Reading the surface of a DUF167 domain, one edit at a time

The patch of target that this binder covers is mostly helix, and it is a mixed surface. Leucines give it greasy spots, while arginines and glutamates crowd around them with charges of both signs. Beside the helices lies a short stretch of strand and loop, where the backbone itself is open to contact. A binder here has to bury oily side chains without stranding them next to charge, and has to place any charge of its own with care.

The target is a DUF167 domain-containing protein from Chaetomiaceae, and the binder is a nanobody, a single antibody domain that reaches its target mainly through three loops, CDR1, CDR2 and CDR3. Everything below, structures and binding outcomes alike, was computed and not measured in a lab. Residues are numbered straight along each chain, not by an antibody scheme.

Target sequence: MASRAIWYELAAKQAARNTLFLRCDITTGAPTSRQGIIAITEPAIKISVAAPARERRANHAVVKVLAEALNLRESNVQIIRGIKSRVKTFTAQGWWIDEPGEDRCLRRVLEYLEEARLNGGRRR

Starting nanobody: QVQLVESGGGLVQAGGSLRLSCAASGSNFGRLAFGWYRQAPGKQRELVAAIMVLGLTFYADSVKGRFTLSRDNAKNTVYLQMNSLKPEDTAVYYCNVFGGGDYWGQGTQVTVSS

The predicted pose of the binder on its target:
């Protein structure tokens, strides 16, 4: 199975929601001014946070970065794998993720993440 | 700021190939992601393909397997190789900075005859 940073699953009948998956590689302990999306690469989205590595603060900081970049509420972004690891997988759900069309969703994800990378991690 | 110029369009028969070029001027090419877009008459402009700084690519389903996007950072140029062209690919093609570009050039016309 090829490793990919971003993938998408259509709602299972019982789930009723489409789910976006994001594999991230996290650098902790960065200066606050450098917190955000650093790079979008094939194996992972590289993210830098100011929070320390050993605590749920790092996971929450990444949730905040992703939610802001993707124009979603923090409650819509959840860690599902790698809680204590630098490489983590998050899920995201939201209205634009639920709209039909995997291509449209992946395009928008890439647009949002790249926009956030250029703007230092802030959604415009 | 980066300025982008599209070229390489033309008239081609269905099944043919074209290679579009997007030449950039300005100092930031290597730090930017780029996309190719197209607009057919009476339709909205749509993303065809995008390439990230480190080479991650995205393709619209309508072109996947037929189009290949690449970048040459030494020449500050992005290329779209279009194979197996169909009349439905007829459009003006534009390149732009992906995720932040608000300026559009003149584009390059691609016309695919049946």
């Amino acid at each position: 199975m090829a490793s990919r940073a971003i993938w998408y699953e259509l709602a299972a009948k019982q789930a009723a929601r489409n789910t976006l998956f994001l594999r991230c590689d996290i650098t902790t302990g960065a200066p606050t001014s450098r917190q955000g999306i650093i790079a979008i690469t094939e194996p992972a989205i590289k993210i830098s946070v100011a929070a320390p590595a050993r605590e749920r603060r790092a996971n929450h900081a990444v949730v905040k970065v992703l939610a802001e970049a993707l124009n979603l509420r923090e409650s819509n972004v959840q860690i599902i794998r790698g809680i204590k690891s630098r490489v983590k997988t998050f899920t995201a759900q939201g209205w634009w993720i639920d709209e039909p069309g995997e291509d449209r969703c992946l395009r928008r994800v890439l647009e949002y993440l790249e926009e956030a990378r250029l703007n230092g991690g802030r959604r415009r | 700021q980066v300025q982008l110029v599209e070229s390489g369009g033309g008239l081609v028969q269905a099944g043919g190939s074209l290679r579009l070029s997007c030449a950039a001027s300005g100092s930031n090419f290597g730090r930017l992601a780029f996309g190719w877009y197209r607009q057919a008459p009476g339709k909205q402009r749509e993303l065809v393909a995008a390439i990230m700084v480190l080479g991650l690519t995205f393709y619209a389903d309508s072109v996947k397997g037929r189009f290949t996007l690449s970048r040459d950072n030494a020449k500050n140029t992005v290329y779209l190789q279009m194979n197996s062209l169909k009349p439905e690919d007829t459009a003006v093609y534009y390149c732009n900075v992906f995720g932040g570009g608000d300026y559009w050039g003149q584009g390059t016309q691609v016309t695919v005859s049946s």

In the starting model, CDR2 does much of the work. The binder's F58 lies across the target's D103, L106, R107 and L110, while L54 and L56 reach the target's T41 and E42. From CDR3, F98 rests against L110, E111 and E114. From CDR1, A33 sits against E114, and the backbone of R31 hydrogen-bonds to R117. The framework adds L47 against R107 and D61 beside D103. This design is the first incumbent; each variant is compared with the incumbent of its moment, and replaces it only if predicted to be better.

Does A33→K render the binder less effective at binding the target? Yes, far less effective, by prediction, so the incumbent stays. A33 is a small CDR1 residue resting against the target's E114. Lysine's positive charge might seem a good match for that glutamate, yet the model finds no dependable placement for the variant. A likely reason is size: a long side chain has to fit where a very short one sat.

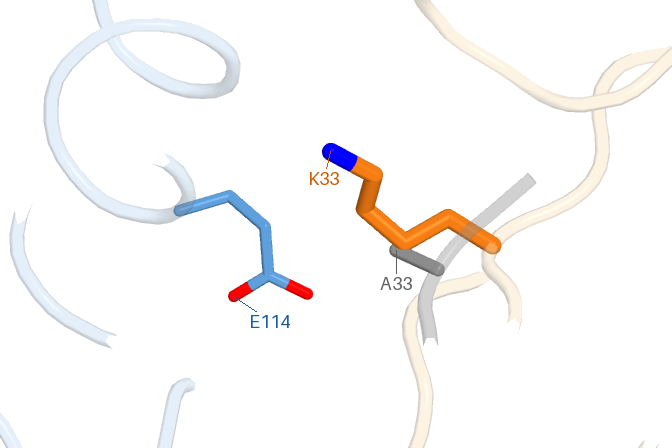
Close-up of A33→K beside the target's E114, with the old side chain in gray, the new one in orange and the target in blue. Dashes in these pictures mark polar contacts in a single prediction; the text follows the consensus of the predictions, so the two can differ.

Does the G99→R variant hold on to the target more tightly? Seemingly not; its predicted grip loosens, and the incumbent is kept. G99 is in CDR3, where it only grazes the target's E111, E114, E115 and L118. Arginine brings positive charge to a cluster of glutamates, but the modelled complex no longer settles into a trustworthy arrangement. Perhaps the bulk costs more than the charge can repay, since glycine has no side chain at all.

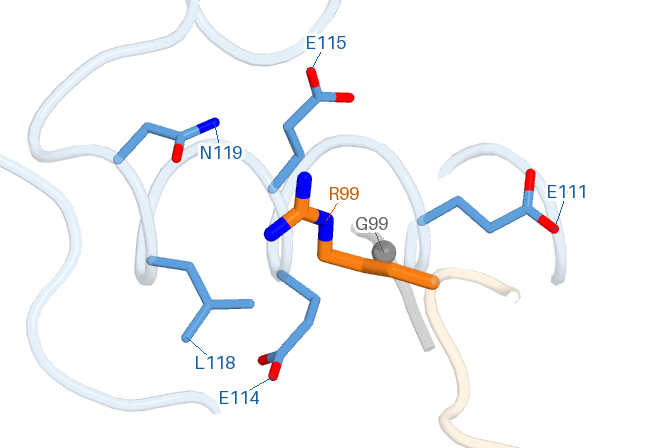
Close-up of G99→R near the target's E111, E114, E115 and L118.

Does L32→W disrupt the binder's association with the target? Yes, the predicted association is badly disrupted, and the incumbent carries on. L32, in CDR1, lies lightly against the target's R117 and L118. Tryptophan is also largely nonpolar, so greasiness alone is not the obvious problem. It is much larger, though, and that may be why no reliable pose emerges.

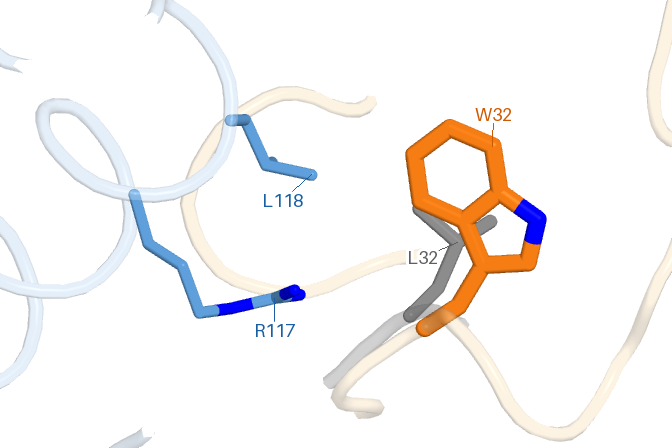
Close-up of L32→W near the target's R117 and L118.

Does G99→K render the binder less effective at binding the target? Yes, far less effective in the computed ranking, so nothing changes in the incumbent. This is the same CDR3 glycine, close to the same glutamates, now given a lysine. Again the model cannot place the binder with confidence. Arginine and lysine differ in shape but share length and positive charge, so the pair suggests that this spot has little room for a long side chain, even one of apparently suitable charge.

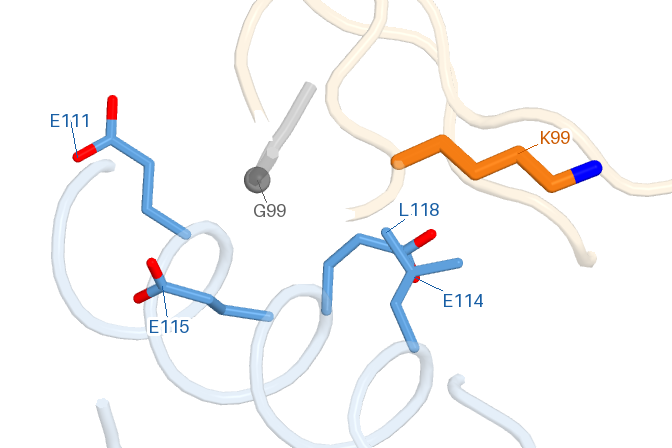
Close-up of G99→K, laid onto the earlier design's pose, near the target's E111, E114, E115 and L118.

Does the variant with M52→F, L56→F and G101→R hold on to the target more tightly? Seemingly yes; it is predicted to bind better, and all three edits pass into the new incumbent. In CDR2, M52 only skimmed the target's I40 and L110, whereas F52 lies firmly against both and against E114. L56 touched E42; F56 covers I40, T41, E42 and L110. R101, in CDR3, has no steady target contact, just like the glycine before it. F58 gives up its contact with D103. The broad aromatic rings plausibly bury more of the greasy surface, but the edits arrived together, so none can be credited alone.

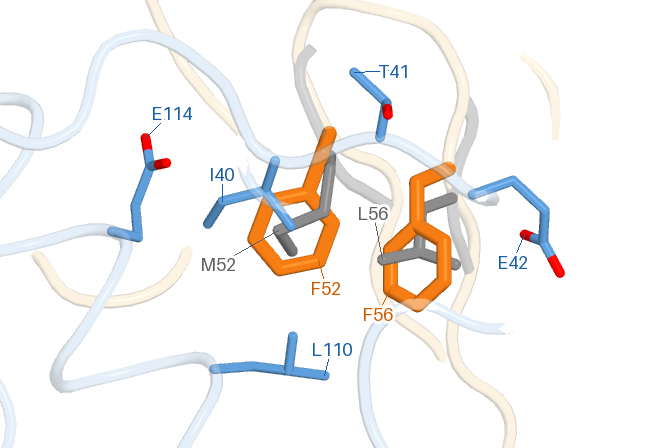
Close-up of M52→F and L56→F against the target's I40, T41, E42, L110 and E114.

Does combining F52→V, L54→I and F58→V disrupt the binder's association with the target? Yes, severely, according to the prediction, and the incumbent keeps its side chains. All three positions are in CDR2. F52 was set against the target's I40, L110 and E114, L54 against A39 and T41, and F58 against L110. The variant has no dependable pose. Two aromatic rings shrink to valine, which probably leaves less surface to bury, though the trio cannot show which edit does the harm.

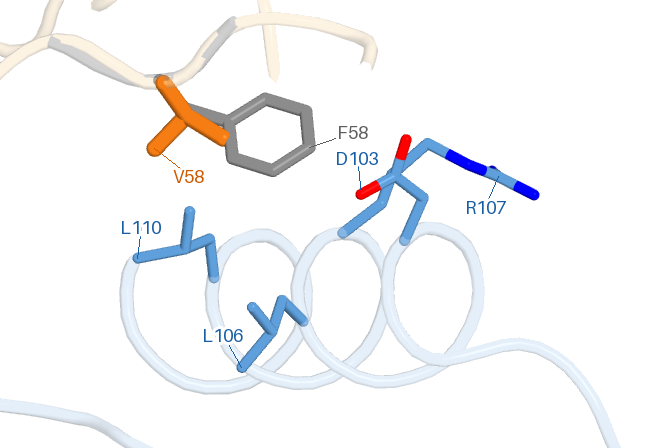
Close-up of F58→V, laid onto the earlier design's pose, near the target's D103, L106, R107 and L110.

Does F98→Y render the binder less effective at binding the target? Yes, far less effective, the model predicts, and the incumbent remains. F98 is the CDR3 ring that rests against the target's L110, E111 and E114. Tyrosine keeps the ring and adds one hydroxyl, yet confidence in the pose is lost. The added polar group may sit badly in a contact that had been nonpolar on the binder's side.

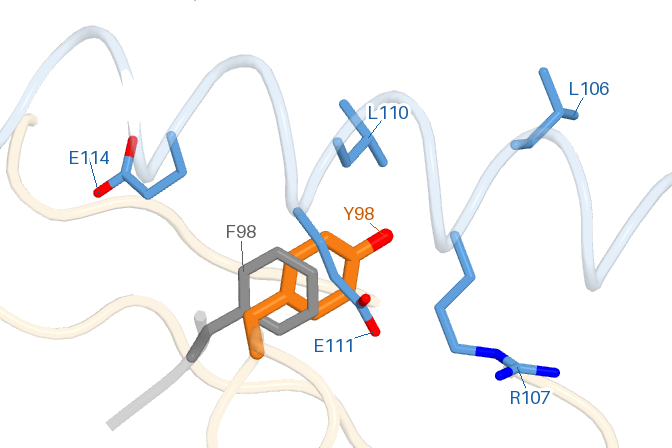
Close-up of F98→Y near the target's L106, R107, L110, E111 and E114.

Does the L54→I variant hold on to the target more tightly? Seemingly not; its predicted grip is far looser, and L54 stays in the incumbent. This CDR2 leucine lies against the target's A39 and T41. Isoleucine is equally greasy and the same size, differing only in where it branches, but the model offers no confident placement. The contacts do not explain so large a drop. The result does show that this edit, part of the earlier CDR2 trio, is predicted to be harmful by itself.

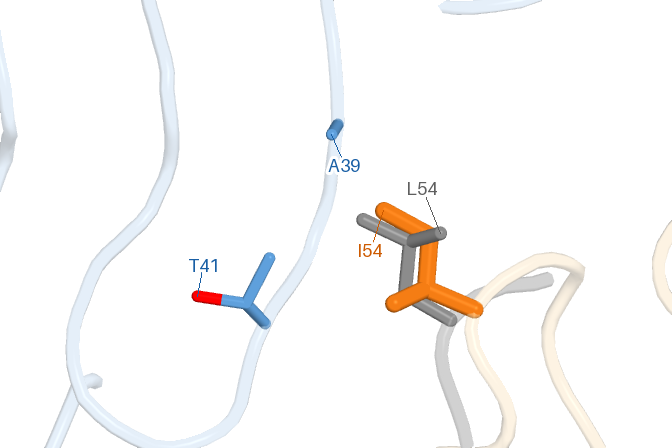
Close-up of L54→I near the target's A39 and T41.

Does F98→I disrupt the binder's association with the target? No, the association is predicted to be about the same, and with no gain the incumbent keeps F98. The isoleucine still rests against the target's E111 and E114 but no longer reaches L110. Elsewhere, the binder's Y37 gains a hydrogen bond to E111 and its E46 a salt bridge with R107. Those additions may offset the smaller side chain. Unlike tyrosine, isoleucine keeps this position fully nonpolar.

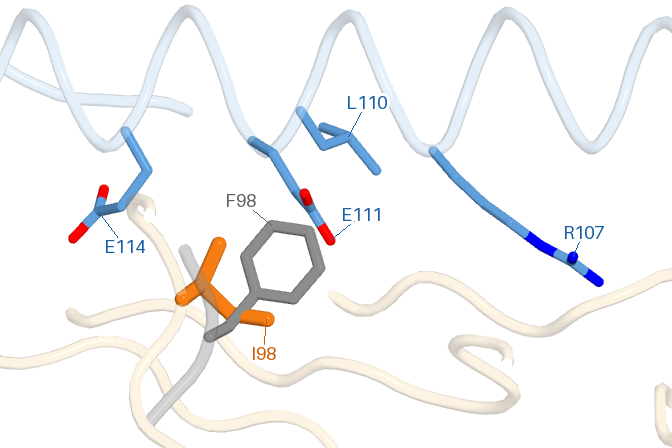
Close-up of F98→I near the target's R107, L110, E111 and E114.

Does F52→R render the binder less effective at binding the target? Yes, far less effective, as predicted, so the incumbent is unchanged. F52 is the CDR2 ring that covers the target's I40, L110 and E114. Arginine could in principle attract E114, but it gives up the ring and puts a charge near two greasy residues. That mismatch may be why the model finds no trustworthy pose.

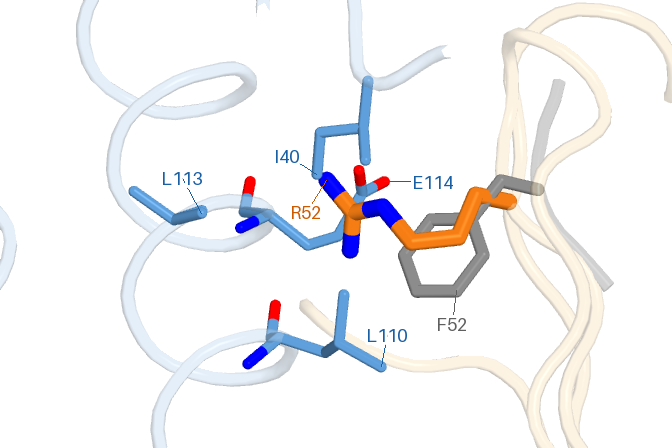
Close-up of F52→R, laid onto the earlier design's pose, near the target's I40, L110, L113 and E114.

Does the F56→T variant hold on to the target more tightly? Seemingly not; the modelled grip is much weaker, and F56 remains in the incumbent. In CDR2, F56 spreads over the target's I40, T41, E42 and L110. Threonine is small and partly polar, and cannot cover the same area. No reliable arrangement survives the swap, which fits the idea that this position depends on a large nonpolar side chain.

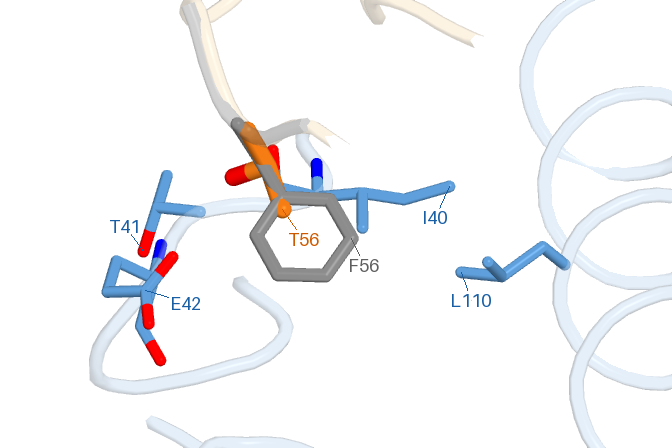
Close-up of F56→T, laid onto the earlier design's pose, near the target's I40, T41, E42 and L110.

Does V53→D disrupt the binder's association with the target? No, the association is promoted, by prediction, and D53 joins the incumbent. V53, in CDR2, merely brushed the target's R117. Aspartate forms a salt bridge with that arginine, a simple pairing of opposite charges that probably accounts for much of the gain. Nearby, the binder's L32 now sits against L118, while L54 loosens its contact with T41.

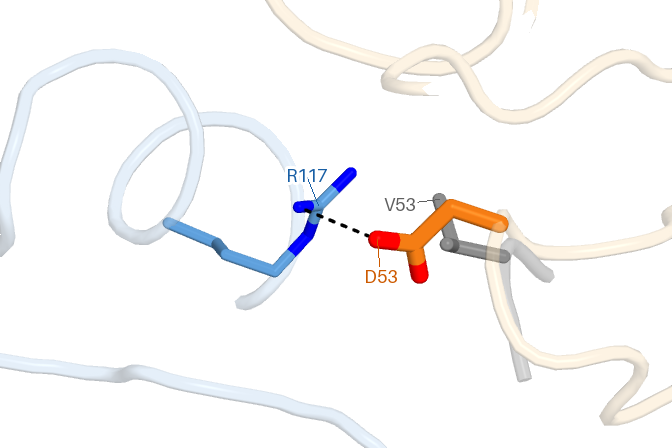
Close-up of V53→D beside the target's R117.

Does L54→S render the binder less effective at binding the target? No, more effective, the computation suggests, and the incumbent now carries S54. With D53 in place, L54 had only a light touch on the target's A39 and T41. The serine side chain instead hydrogen-bonds to the backbone of I40. Swapping a loosely held greasy group for a small polar one that finds a partner is a plausible reason for the improvement.

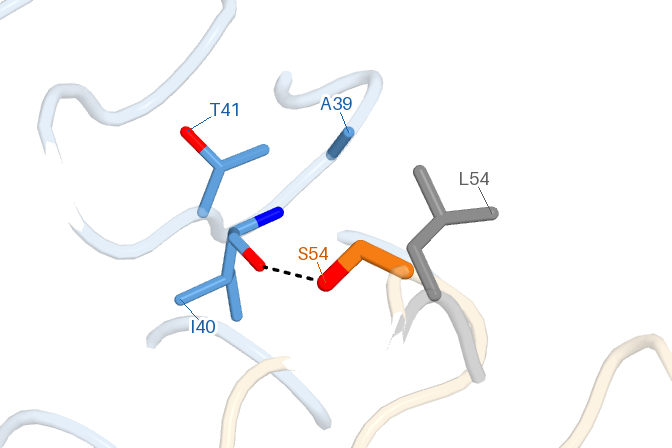
Close-up of L54→S near the target's A39, I40 and T41.

Does the G30→S variant hold on to the target more tightly? Seemingly not; its predicted grip stays similar, so the incumbent keeps G30. This CDR1 residue has no steady contact with the target, and neither does the serine. A small change made away from the interface would be expected to matter little.

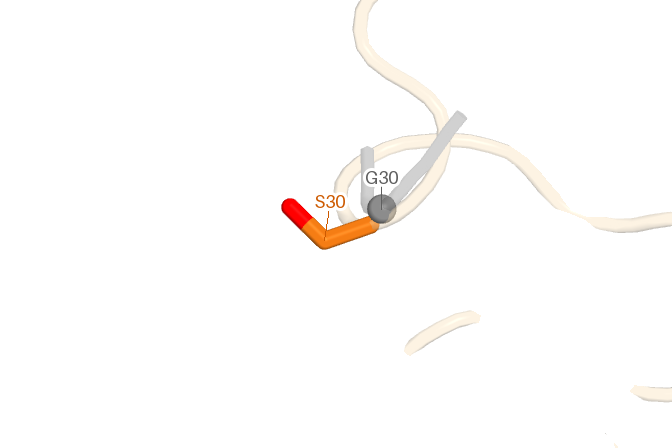
Close-up of G30→S in CDR1, where no target residue is close enough to be drawn.

Does Y59→H disrupt the binder's association with the target? No, the association is predicted to be essentially unaffected, and Y59 stays in the incumbent. Y59 is at the end of CDR2 and makes no lasting contact with the target. Histidine comes just near enough to graze D103. So slight a touch probably adds little.

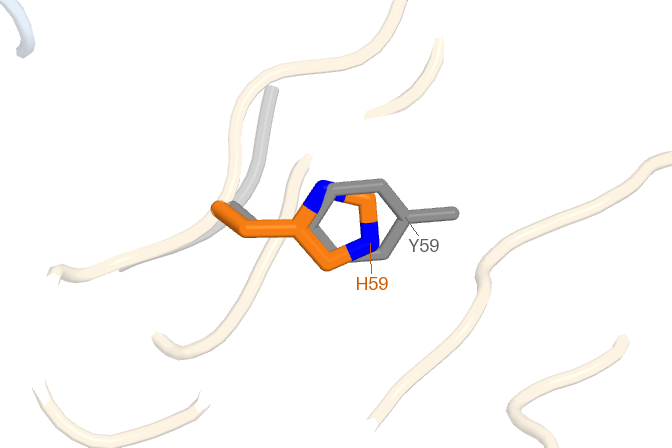
Close-up of Y59→H in CDR2, where no target residue is close enough to be drawn.

Does combining L32→D, F58→Y and F98→Y render the binder less effective at binding the target? Yes, less effective, in the model's estimate, and the incumbent holds. Here the new contacts look richer. Y58 hydrogen-bonds to the target's D103 and lies against D103, L106, R107 and L110, while Y98 hydrogen-bonds to the backbone of R107 and keeps its contact with L110, E111 and E114. In CDR1, however, D32 only grazes L118, where L32 had sat firmly. Losing that greasy contact may outweigh the gains, but the edits came as a set and the blame cannot be assigned.

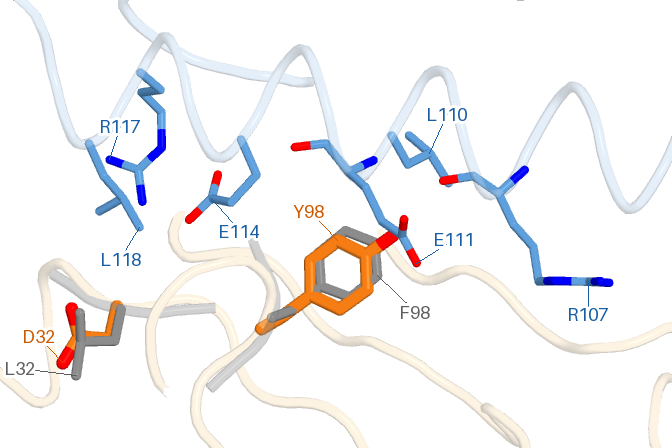
Close-up of L32→D and F98→Y near the target's R107, L110, E111, E114, R117 and L118.

Does the R31→K variant hold on to the target more tightly? Seemingly not; its grip is predicted to stay similar, and the incumbent keeps R31. The contact that counts here is a hydrogen bond from the CDR1 backbone to the target's R117, and it survives the edit. Since the side chain does not make that bond, exchanging one positive residue for another plausibly changes little. The binder's S54 also comes to rest against T41, without a predicted overall gain.

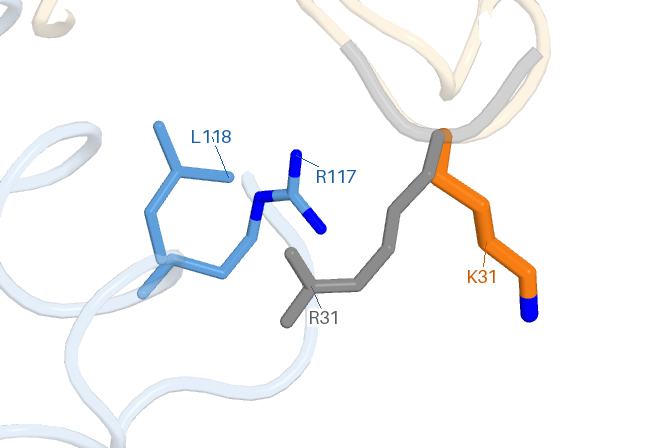
Close-up of R31→K near the target's R117 and L118.

Does F98→D disrupt the binder's association with the target? Yes, severely, by prediction, and F98 stays. The ring that lay against the target's L110, E111 and E114 is replaced by a short, negatively charged side chain. Aspartate offers little to the leucine and would tend to repel the two glutamates, a likely reason why no dependable pose is found.

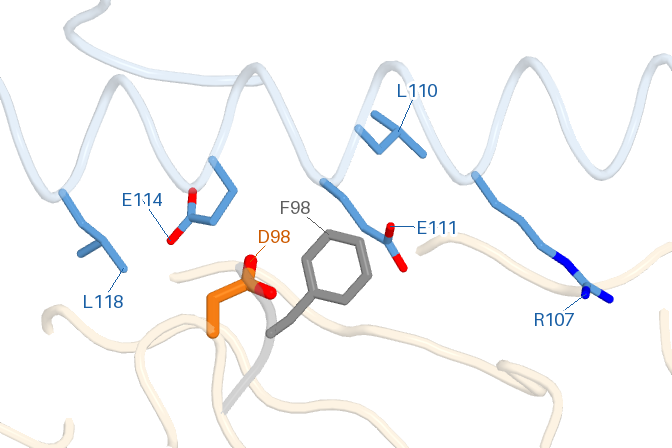
Close-up of F98→D, laid onto the earlier design's pose, near the target's R107, L110, E111, E114 and L118.

The overall best is therefore the incumbent that took on L54→S. It differs from the starting nanobody by M52→F, V53→D, L54→S, L56→F and G101→R, and is predicted to bind far better than that start, through an interface modelled with confidence.

Best design: QVQLVESGGGLVQAGGSLRLSCAASGSNFGRLAFGWYRQAPGKQRELVAAIFDSGFTFYADSVKGRFTLSRDNAKNTVYLQMNSLKPEDTAVYYCNVFGGRDYWGQGTQVTVSS

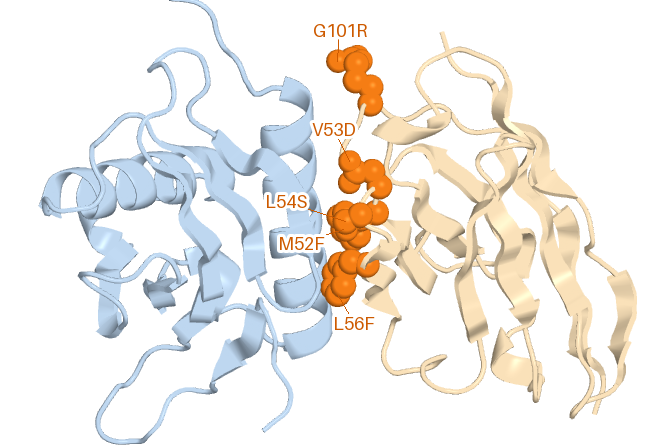
The whole final complex, with the target in pale blue, the binder in pale orange and the side chains that differ from the start as orange spheres.

What does this target want from a binder? The predictions favor a CDR2 that supplies large aromatic side chains at positions 52 and 56, facing the target's I40 and L110. Arginine at 52 and threonine at 56 each fare far worse. F58 belongs to the same greasy contact, but its replacements were only tried alongside other edits, so its own needs are less certain.

Between those rings, the predictions favor polar residues with definite partners: aspartate at 53 for the target's R117, and serine at 54 for the backbone of I40. Isoleucine at 54 is predicted to do badly, although it was tried before D53 was present.

In CDR3, position 98 should stay nonpolar. Phenylalanine and isoleucine come out about equal, aspartate far worse, and tyrosine far worse alone and part of a losing set later. Next to it, G99 is best left small, since both long, positive side chains lose ground despite the glutamates nearby. In CDR1, A33 likewise seems to need to stay small, at least compared with lysine. L32 suits its place against L118: tryptophan is predicted to be much worse, and aspartate appeared only in a losing combination. At R31 the backbone makes the key contact, so lysine serves about as well.

The broader lesson is that opposite charge alone is not enough. Aspartate at 53 pairs with an arginine and is predicted to help, while positive residues placed near E114 at positions 33, 52 and 99 are all predicted to hurt. Charge seems to pay here only where the side chain also fits and no valuable greasy contact is given up for it.